Designing an antibody against a CpcD phycobilisome linker-like protein

How does an antibody cover a surface where charge and oily character sit side by side? This site on the CpcD phycobilisome linker-like protein from Stanieria mixes acidic groups, amides, an arginine and aromatic rings, mostly on helices and loops. Every structure and outcome described here is computed, and none has been measured.

Target sequence: MNQQIPEFGWWIKISTTKPMYIYYFGVFDNYYEAVRYKNGYIQDLSQEGSLIIDIQINRCQPKQLTVCVEPISV

Starting antibody Fv: VH: EVQLQQSGAEVVRSGASVKLSCTASGFPIRQYLMHWVKQRPEKGLEWIGWILYNGNTNYVPKFQGKATMTADTSSNTAYLQLSSLTSEDTAVYYCNAEGRGRRYRRNYWGQGTLVTVSA VL: DIVMTQSQKFMSTSVGDRVSITCKASQNIESSLAWYQQKPGQSPKLMIYSASKRYTGVPDRFTGSGSGTDFTLTISNMQSEDLADYFCQQYYIDPLTFGAGTKLELK

Co-folded model of the target and the binder:
């Protein structure tokens, strides 16, 4: 019925801890477009109390735009 | 209702400064690139630069030192200050909010502010 | 800076016509190209982004095409409300730059 498949293209992938999430922001037409927005997303997540552990800008097609990543038990 | 409301027309003396405002209603300016665009009839549209709410900016080189962009999330307002005004600065100035959410693209324009520089 | 060239400053047309407006970039901008419409006394309005994607509310008669350096905005079945200035704009790399515009006029 409803198909909200994220597009293939440039995405900003931000990984956090406490809580452990992966966020995708996009889709962008090119790398430089993504760079323009990157620091805004970083600041917003940090102000919400998230601890950012990784930031990547890559071409991809994410399956979900927010992924709750539960920690793997030791 | 979504809008960008710009401050009123300005008539200013050569050599002075002016500060223009652009206030958003119906959406927060966070996560938007706030662009400023200059338009003169014979010169078309010129991009001045963009600003993020956190103070990150990028200016077209010819506007470095001429234009200063700021943003205030508490008043939901972006500002453009023009210094050392000359007749070349007489133009309509637009603000433009370009927003990219996780599944949307938004593009909003203010109504423009006429700045007239007198001798 | 990437120069955006719209070779036709004016184009004469009639209601119902098919109109094509061209735009050339001075270097490869991939598909990072937008088309704006501006009517007298109004701010610009985004029509096409990503070279070929219609912005919300833009009629089907507006079609964007091209990639790399050569881009076209096509208006099929031209309507009187389509008489306006049309600007291409690249957003591939800063500084963002506009074409000089093409004004559609009635014959």
């Amino acid at each position: 019925m409803n198909q909200q498949i994220p597009e293939f293209g440039w995405w900003i992938k931000i990984s956090t801890t406490k809580p452990m999430y992966i966020y995708y922001f996009g889709v962008f037409d090119n790398y430089y477009e993504a760079v323009r927005y990157k620091n805004g997303y970083i600041q917003d997540l940090s102000q919400e109390g998230s601890l950012i552990i990784d930031i990547q800008i890559n071409r991809c097609q994410p399956k979900q735009l927010t992924v709750c990543v539960e920690p793997i038990s030791v | 209702e979504v809008q960008l409301q710009q401050s009123g027309a300005e008539v200013v003396r050569s050599g002075a400064s002016v500060k223009l405002s652009c206030t958003a209603s119906g959406f927060p300016i966070r996560q938007y690139l706030m662009h400023w665009v200059k338009q003169r009839p014979e010169k078309g549209l010129e991009w001045i630069g963009w600003i993020l709410y956190n103070g990150n900016t990028n200016y077209v080189p010819k506007f470095q030192g001429k234009a200063t962009m700021t943003a205030d999330t508490s008043s939901n307002t972006a500002y453009l200050q023009l210094s050392s005004l000359t007749s070349e600065d007489t133009a309509v100035y637009y603000c433009n909010a370009e927003g990219r959410g996780r599944r949307y693209r938004r593009n909003y324009w203010g109504q423009g502010t006429l700045v007239t520089v007198s001798a | 800076d990437i120069v955006m060239t719209q070779s036709q400053k004016f184009m004469s047309t009639s209601v119902g016509d098919r109109v094509s407006i061209t735009c050339k970039a001075s270097q490869n901008i991939e598909s990072s190209l937008a088309w704006y419409q501006q009517k007298p006394g109004q701010s610009p309005k985004l029509m096409i982004y990503s070279a070929s994607k219609r912005y919300t509310g833009v009629p089907d008669r507006f079609t964007g095409s091209g990639s790399g350096t050569d881009f076209t905005l096509t208006i099929s079945n031209m309507q009187s409300e389509d008489l306006a200035d049309y600007f291409c704009q690249q957003y591939y790399i800063d500084p963002l730059t506009f074409g000089a515009g093409t004004k559609l006029e009635l014959k």

H: and L: mark the antibody's heavy and light chains, each numbered sequentially, and unprefixed residues belong to the target. Each variant is compared with the parent sequence, the best design up to that point.

What does L:Y92W do in CDR-L3, where the tyrosine rests against N30 and Y32 and its backbone hydrogen-bonds to R36? The ranking hardly moves. Tryptophan keeps the same contacts, so the larger ring seems to add nothing.

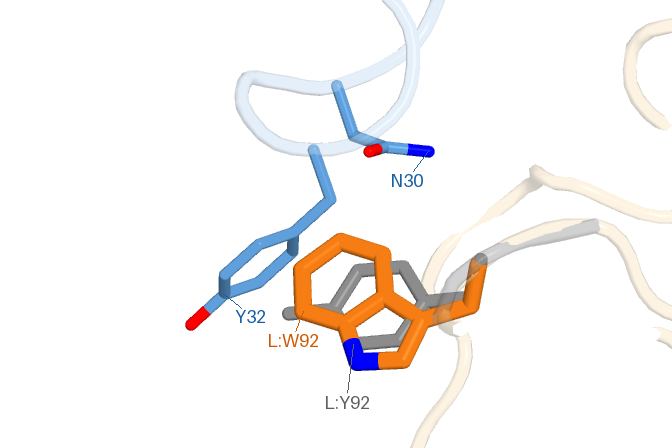
L:Y92W beside N30 and Y32, with the old side chain gray, the new one orange and target residues blue. Only one of the repeated predictions is pictured each time, with dashes for its possible hydrogen bonds; some don't hold up in repeat predictions, and the text doesn't count them.

Next door, L:I93 lies against Y32, so how does L:I93Q fare? It is a poorer predicted binder. The variant cannot be placed on the target with confidence, perhaps because a polar amide suits the aromatic ring less than a hydrocarbon does.

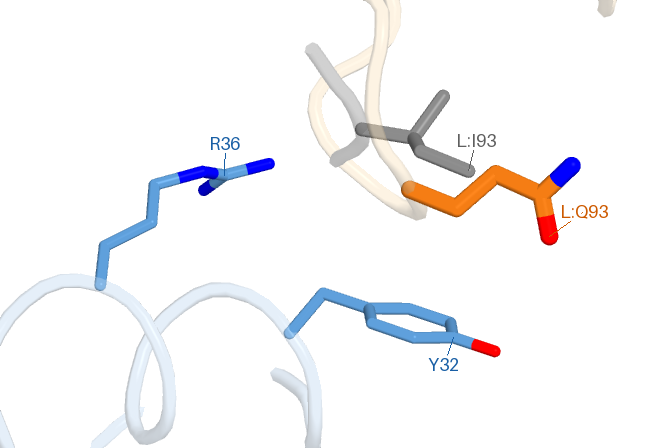
L:I93Q with target residues Y32 and R36.

Does H:R102K matter, given that this CDR-H3 arginine touches F25 and hydrogen-bonds to T66 and the L65 backbone? The variant ranks about level with the parent sequence. Lysine holds no lasting contact, which suggests that the arginine's contacts are dispensable.

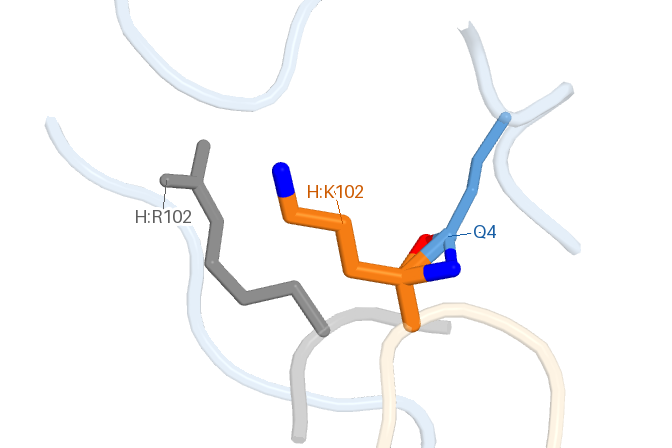
H:R102K near Q4, with the old binder laid onto the new pose.

What follows from H:L33F, at a CDR-H1 leucine nestled against R36 and Y37? This variant ranks lower. No reliable binding arrangement emerges, and the rigid ring may be too bulky for the space.

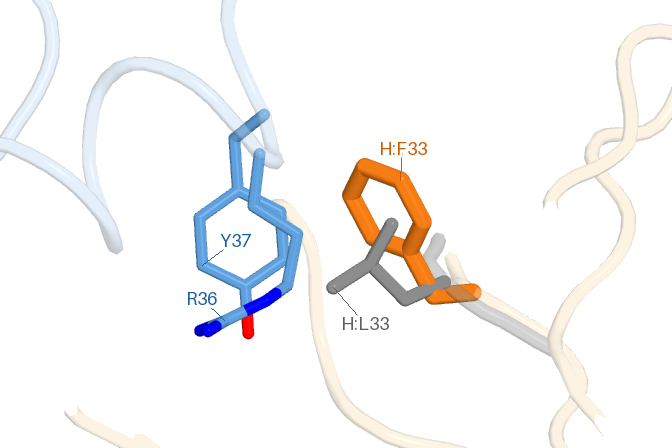
H:L33F with target residues R36 and Y37.

In CDR-H2, H:N54 leans on Q43, so what comes of H:N54T? The result is a better predicted binder and becomes the parent sequence. Threonine touches N39 as well as Q43, and H:N56 gains a hydrogen bond to N39. The compact, branched side chain probably settles the loop against this helix.

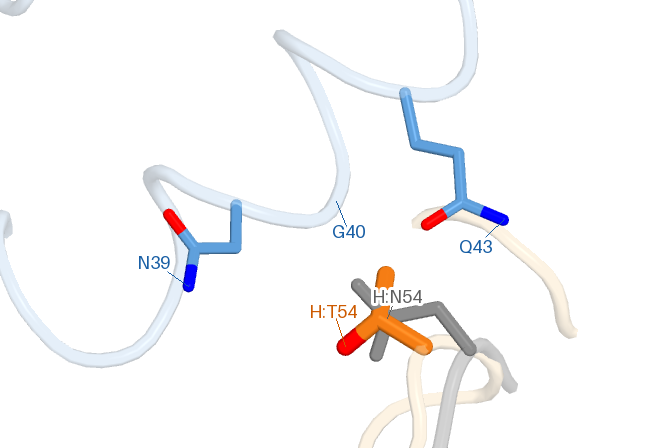
H:N54T with target residues N39, G40 and Q43.

How do H:T54Y, H:R100Q and H:R102K fare together? The threonine touches N39 and Q43, H:R100 pairs with E33 amid V27, F28, Y37 and Y41, and H:R102 reaches F25, L65 and T66. The combination ranks lower. The new tyrosine hydrogen-bonds to D44 and Q47, but H:Y53 loses much of its hold, and glutamine gives up the E33 salt bridge. Either loss could be responsible, while the lysine was tolerated earlier.

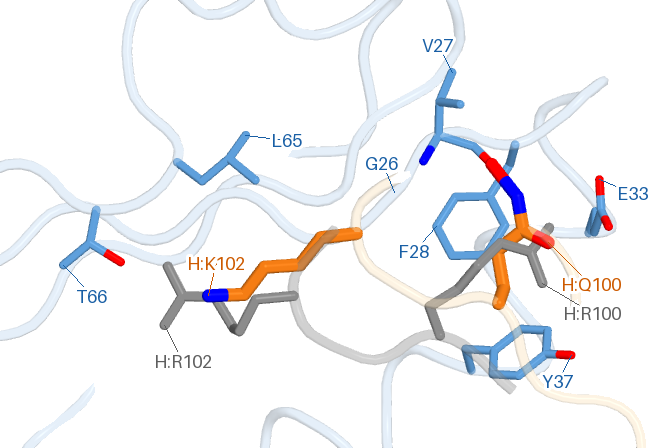
H:R100Q and H:R102K with G26, V27, F28, E33, Y37, L65 and T66.

What about H:N56H, where the asparagine touches and hydrogen-bonds to N39? Predicted binding is essentially unchanged. Histidine makes both interactions too, so either polar group appears to serve.

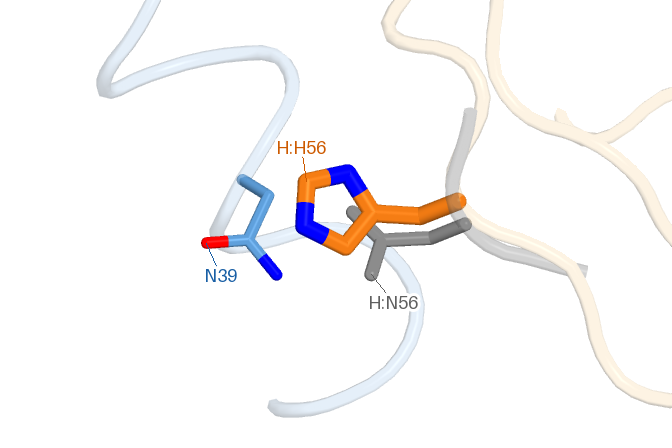
H:N56H with target residue N39.

What happens with H:W50Q and H:Y53S, when the tryptophan lies against R36 and the tyrosine covers G40, Q43 and D44, hydrogen-bonding to the last? The pair makes a poorer predicted binder. Glutamine still meets R36, but serine only grazes Q43. Lost aromatic coverage is a likely cause, though neither change is tested alone.

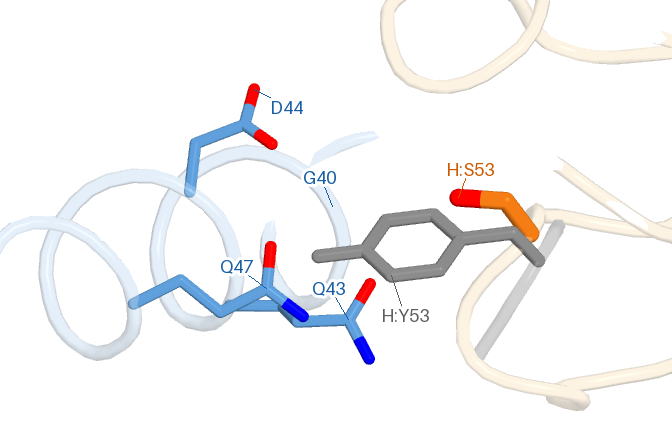
H:Y53S with G40, Q43, D44 and Q47.

H:E98 hydrogen-bonds to Y37, and L:I93 now just brushes R36, so what do H:E98D and L:I93L bring? This variant ranks higher, and both changes are carried forward. Aspartate keeps the bonds to Y37, leucine settles on Y32, and H:R100 adds a salt bridge to D29. The shorter acid may leave H:R100 better placed, or the leucine may supply the gain.

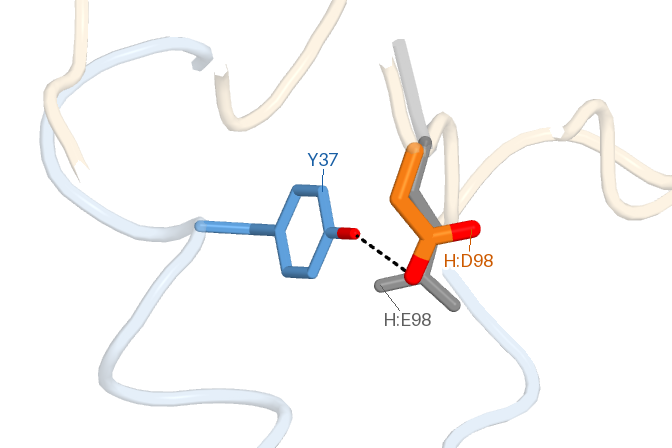
H:E98D with target residue Y37.

How does the design respond to H:Y104D, at a position with no persistent target contact, plus L:L93T, at the leucine on Y32? It ranks lower. Aspartate finds no partner, threonine only skims Y32 and R36, and H:R100 loses its bridge to D29. Weaker hydrophobic packing would fit the L:I93Q result, but an extra negative charge near an acidic surface could also hurt.

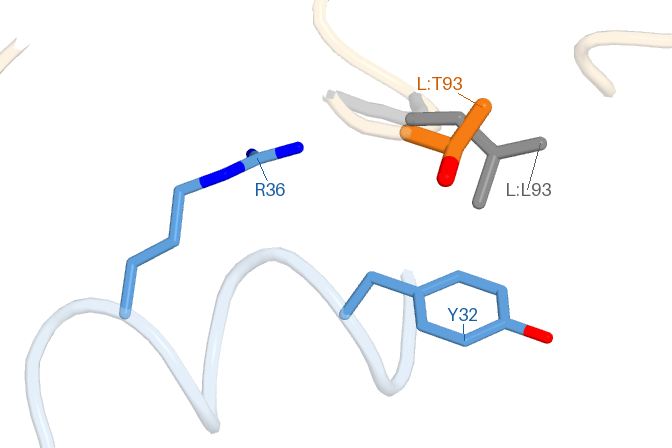
L:L93T with target residues Y32 and R36.

What is the effect of L:Y92L, replacing the ring that touches N30 and Y32? The ranking stays much the same. Leucine lets go of Y32 but keeps N30 and the backbone bond to R36, so a ring seems optional here.

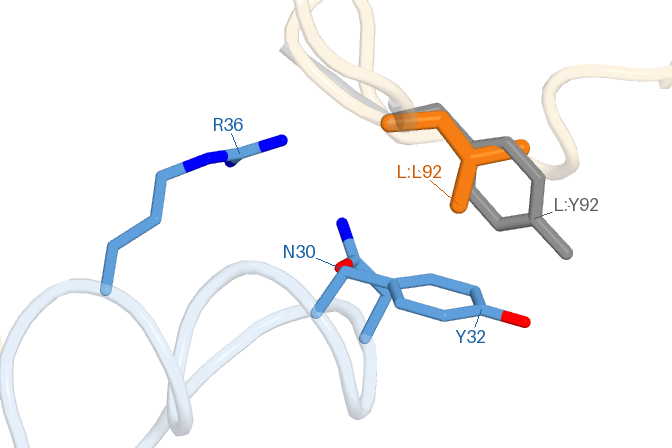
L:Y92L with N30, Y32 and R36.

Where do H:L33V, H:G99W and L:S50N lead? The leucine sits against R36 and Y37, the glycine grazes Y37, and the serine hydrogen-bonds to D29. The variant is a far poorer predicted binder. Its placement is too uncertain to show contacts. Crowding by tryptophan is plausible, but any of the changes could contribute.

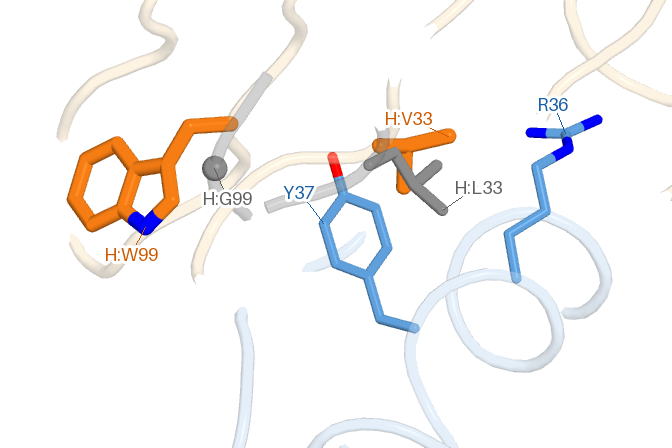
H:L33V and H:G99W with R36 and Y37.

What of H:R30K, H:N56I and L:L96D, whose original residues respectively pair with D44, hydrogen-bond to N39 and lightly touch R36? Together they rank far lower. Lysine keeps its salt bridge and aspartate forms one with R36, yet isoleucine cannot hydrogen-bond to N39, and the backbone bonds from L:Y91 and L:Y92 to R36 disappear. The new acid may draw R36 away from those partners, although the changes are not separated.

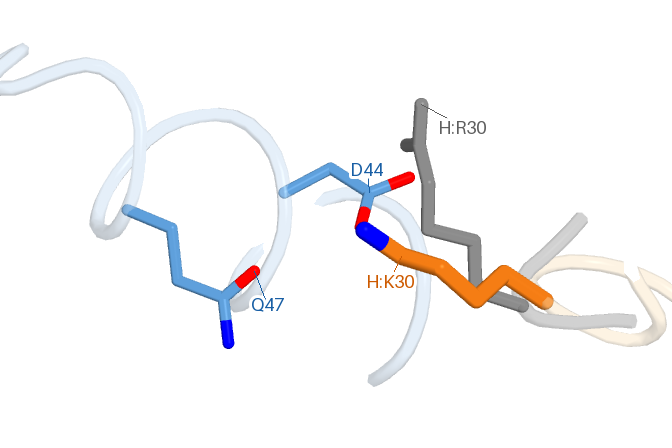
H:R30K with target residues D44 and Q47.

How do H:L52F, H:R100P and H:R102T turn out? H:L52 touches Y37 and N39, H:R100 bridges D29 and E33 among its other contacts, and H:R102 now rests on Y41. Predicted binding is much poorer. Phenylalanine and threonine find new contacts, but proline forms none of the arginine's salt bridges or hydrogen bonds, and H:Y53 loosens. Losing H:R100 probably matters, though here too it is not changed alone.

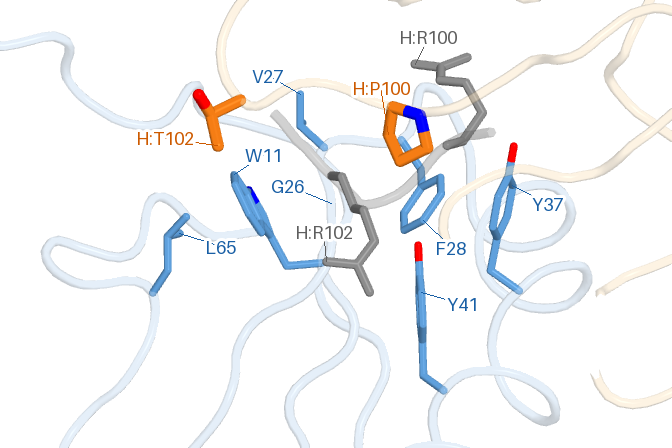
H:R100P and H:R102T with W11, G26, V27, F28, Y37, Y41 and L65.

What results from H:R30H, H:Y32F and L:Y92L? The arginine pairs with D44, H:Y32 has no regular target contact, and L:Y92 touches N30 and Y32. This variant ranks higher and is kept. Histidine hydrogen-bonds to D44, phenylalanine brushes Y37, leucine stays on N30, and L:Y91 gains a backbone bond to N30. Since L:Y92L alone made little difference, the heavy-chain changes or the combination probably account for the gain, which these small contact shifts do not clearly explain.

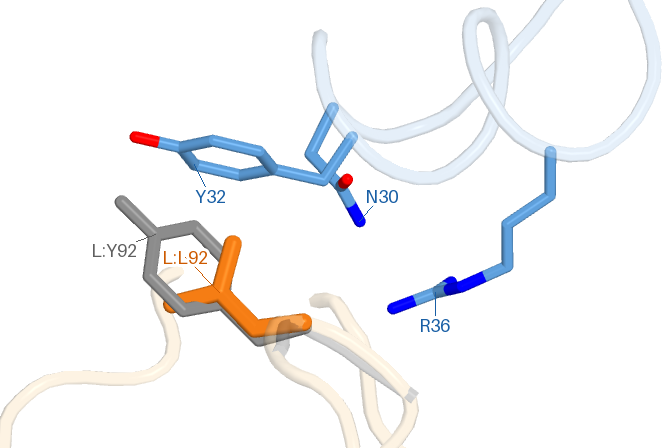
L:Y92L with target residues N30, Y32 and R36.

That variant is the best overall and a far better predicted binder than the start, with a confidently modelled interface. It carries H:R30H, H:Y32F, H:N54T, H:E98D, L:Y92L and L:I93L.

Final antibody Fv: VH: EVQLQQSGAEVVRSGASVKLSCTASGFPIHQFLMHWVKQRPEKGLEWIGWILYTGNTNYVPKFQGKATMTADTSSNTAYLQLSSLTSEDTAVYYCNADGRGRRYRRNYWGQGTLVTVSA VL: DIVMTQSQKFMSTSVGDRVSITCKASQNIESSLAWYQQKPGQSPKLMIYSASKRYTGVPDRFTGSGSGTDFTLTISNMQSEDLADYFCQQYLLDPLTFGAGTKLELK

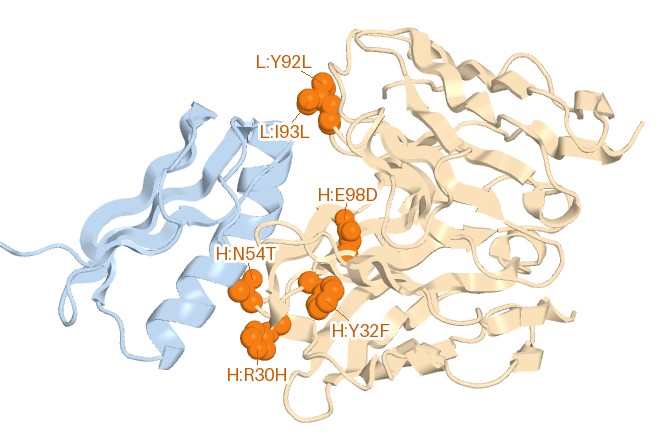
The final complex, with the target pale blue, the binder pale orange and side chains that differ from the start as orange spheres.

The predictions favor an arginine at H:100 facing D29 and E33, with H:D98 hydrogen-bonding to Y37. Along the helix, they favor leucine at H:33, aromatic rings at H:50 and H:53, a compact threonine at H:54, and hydrogen-bonding side chains at H:56 for N39 and H:30 for D44. On the light chain, they favor a hydrophobic residue at L:93 against Y32, with R36 held by L:D94 and the backbone of L:91 and L:92. The side chains at L:92 and H:102 allow more freedom.

The predictions argue against phenylalanine at H:33 and a polar residue at L:93. Less certainly, because these come only in combinations, they also disfavor bulk at H:99, acids at H:104 or L:96, and removing H:R100 or H:Y53.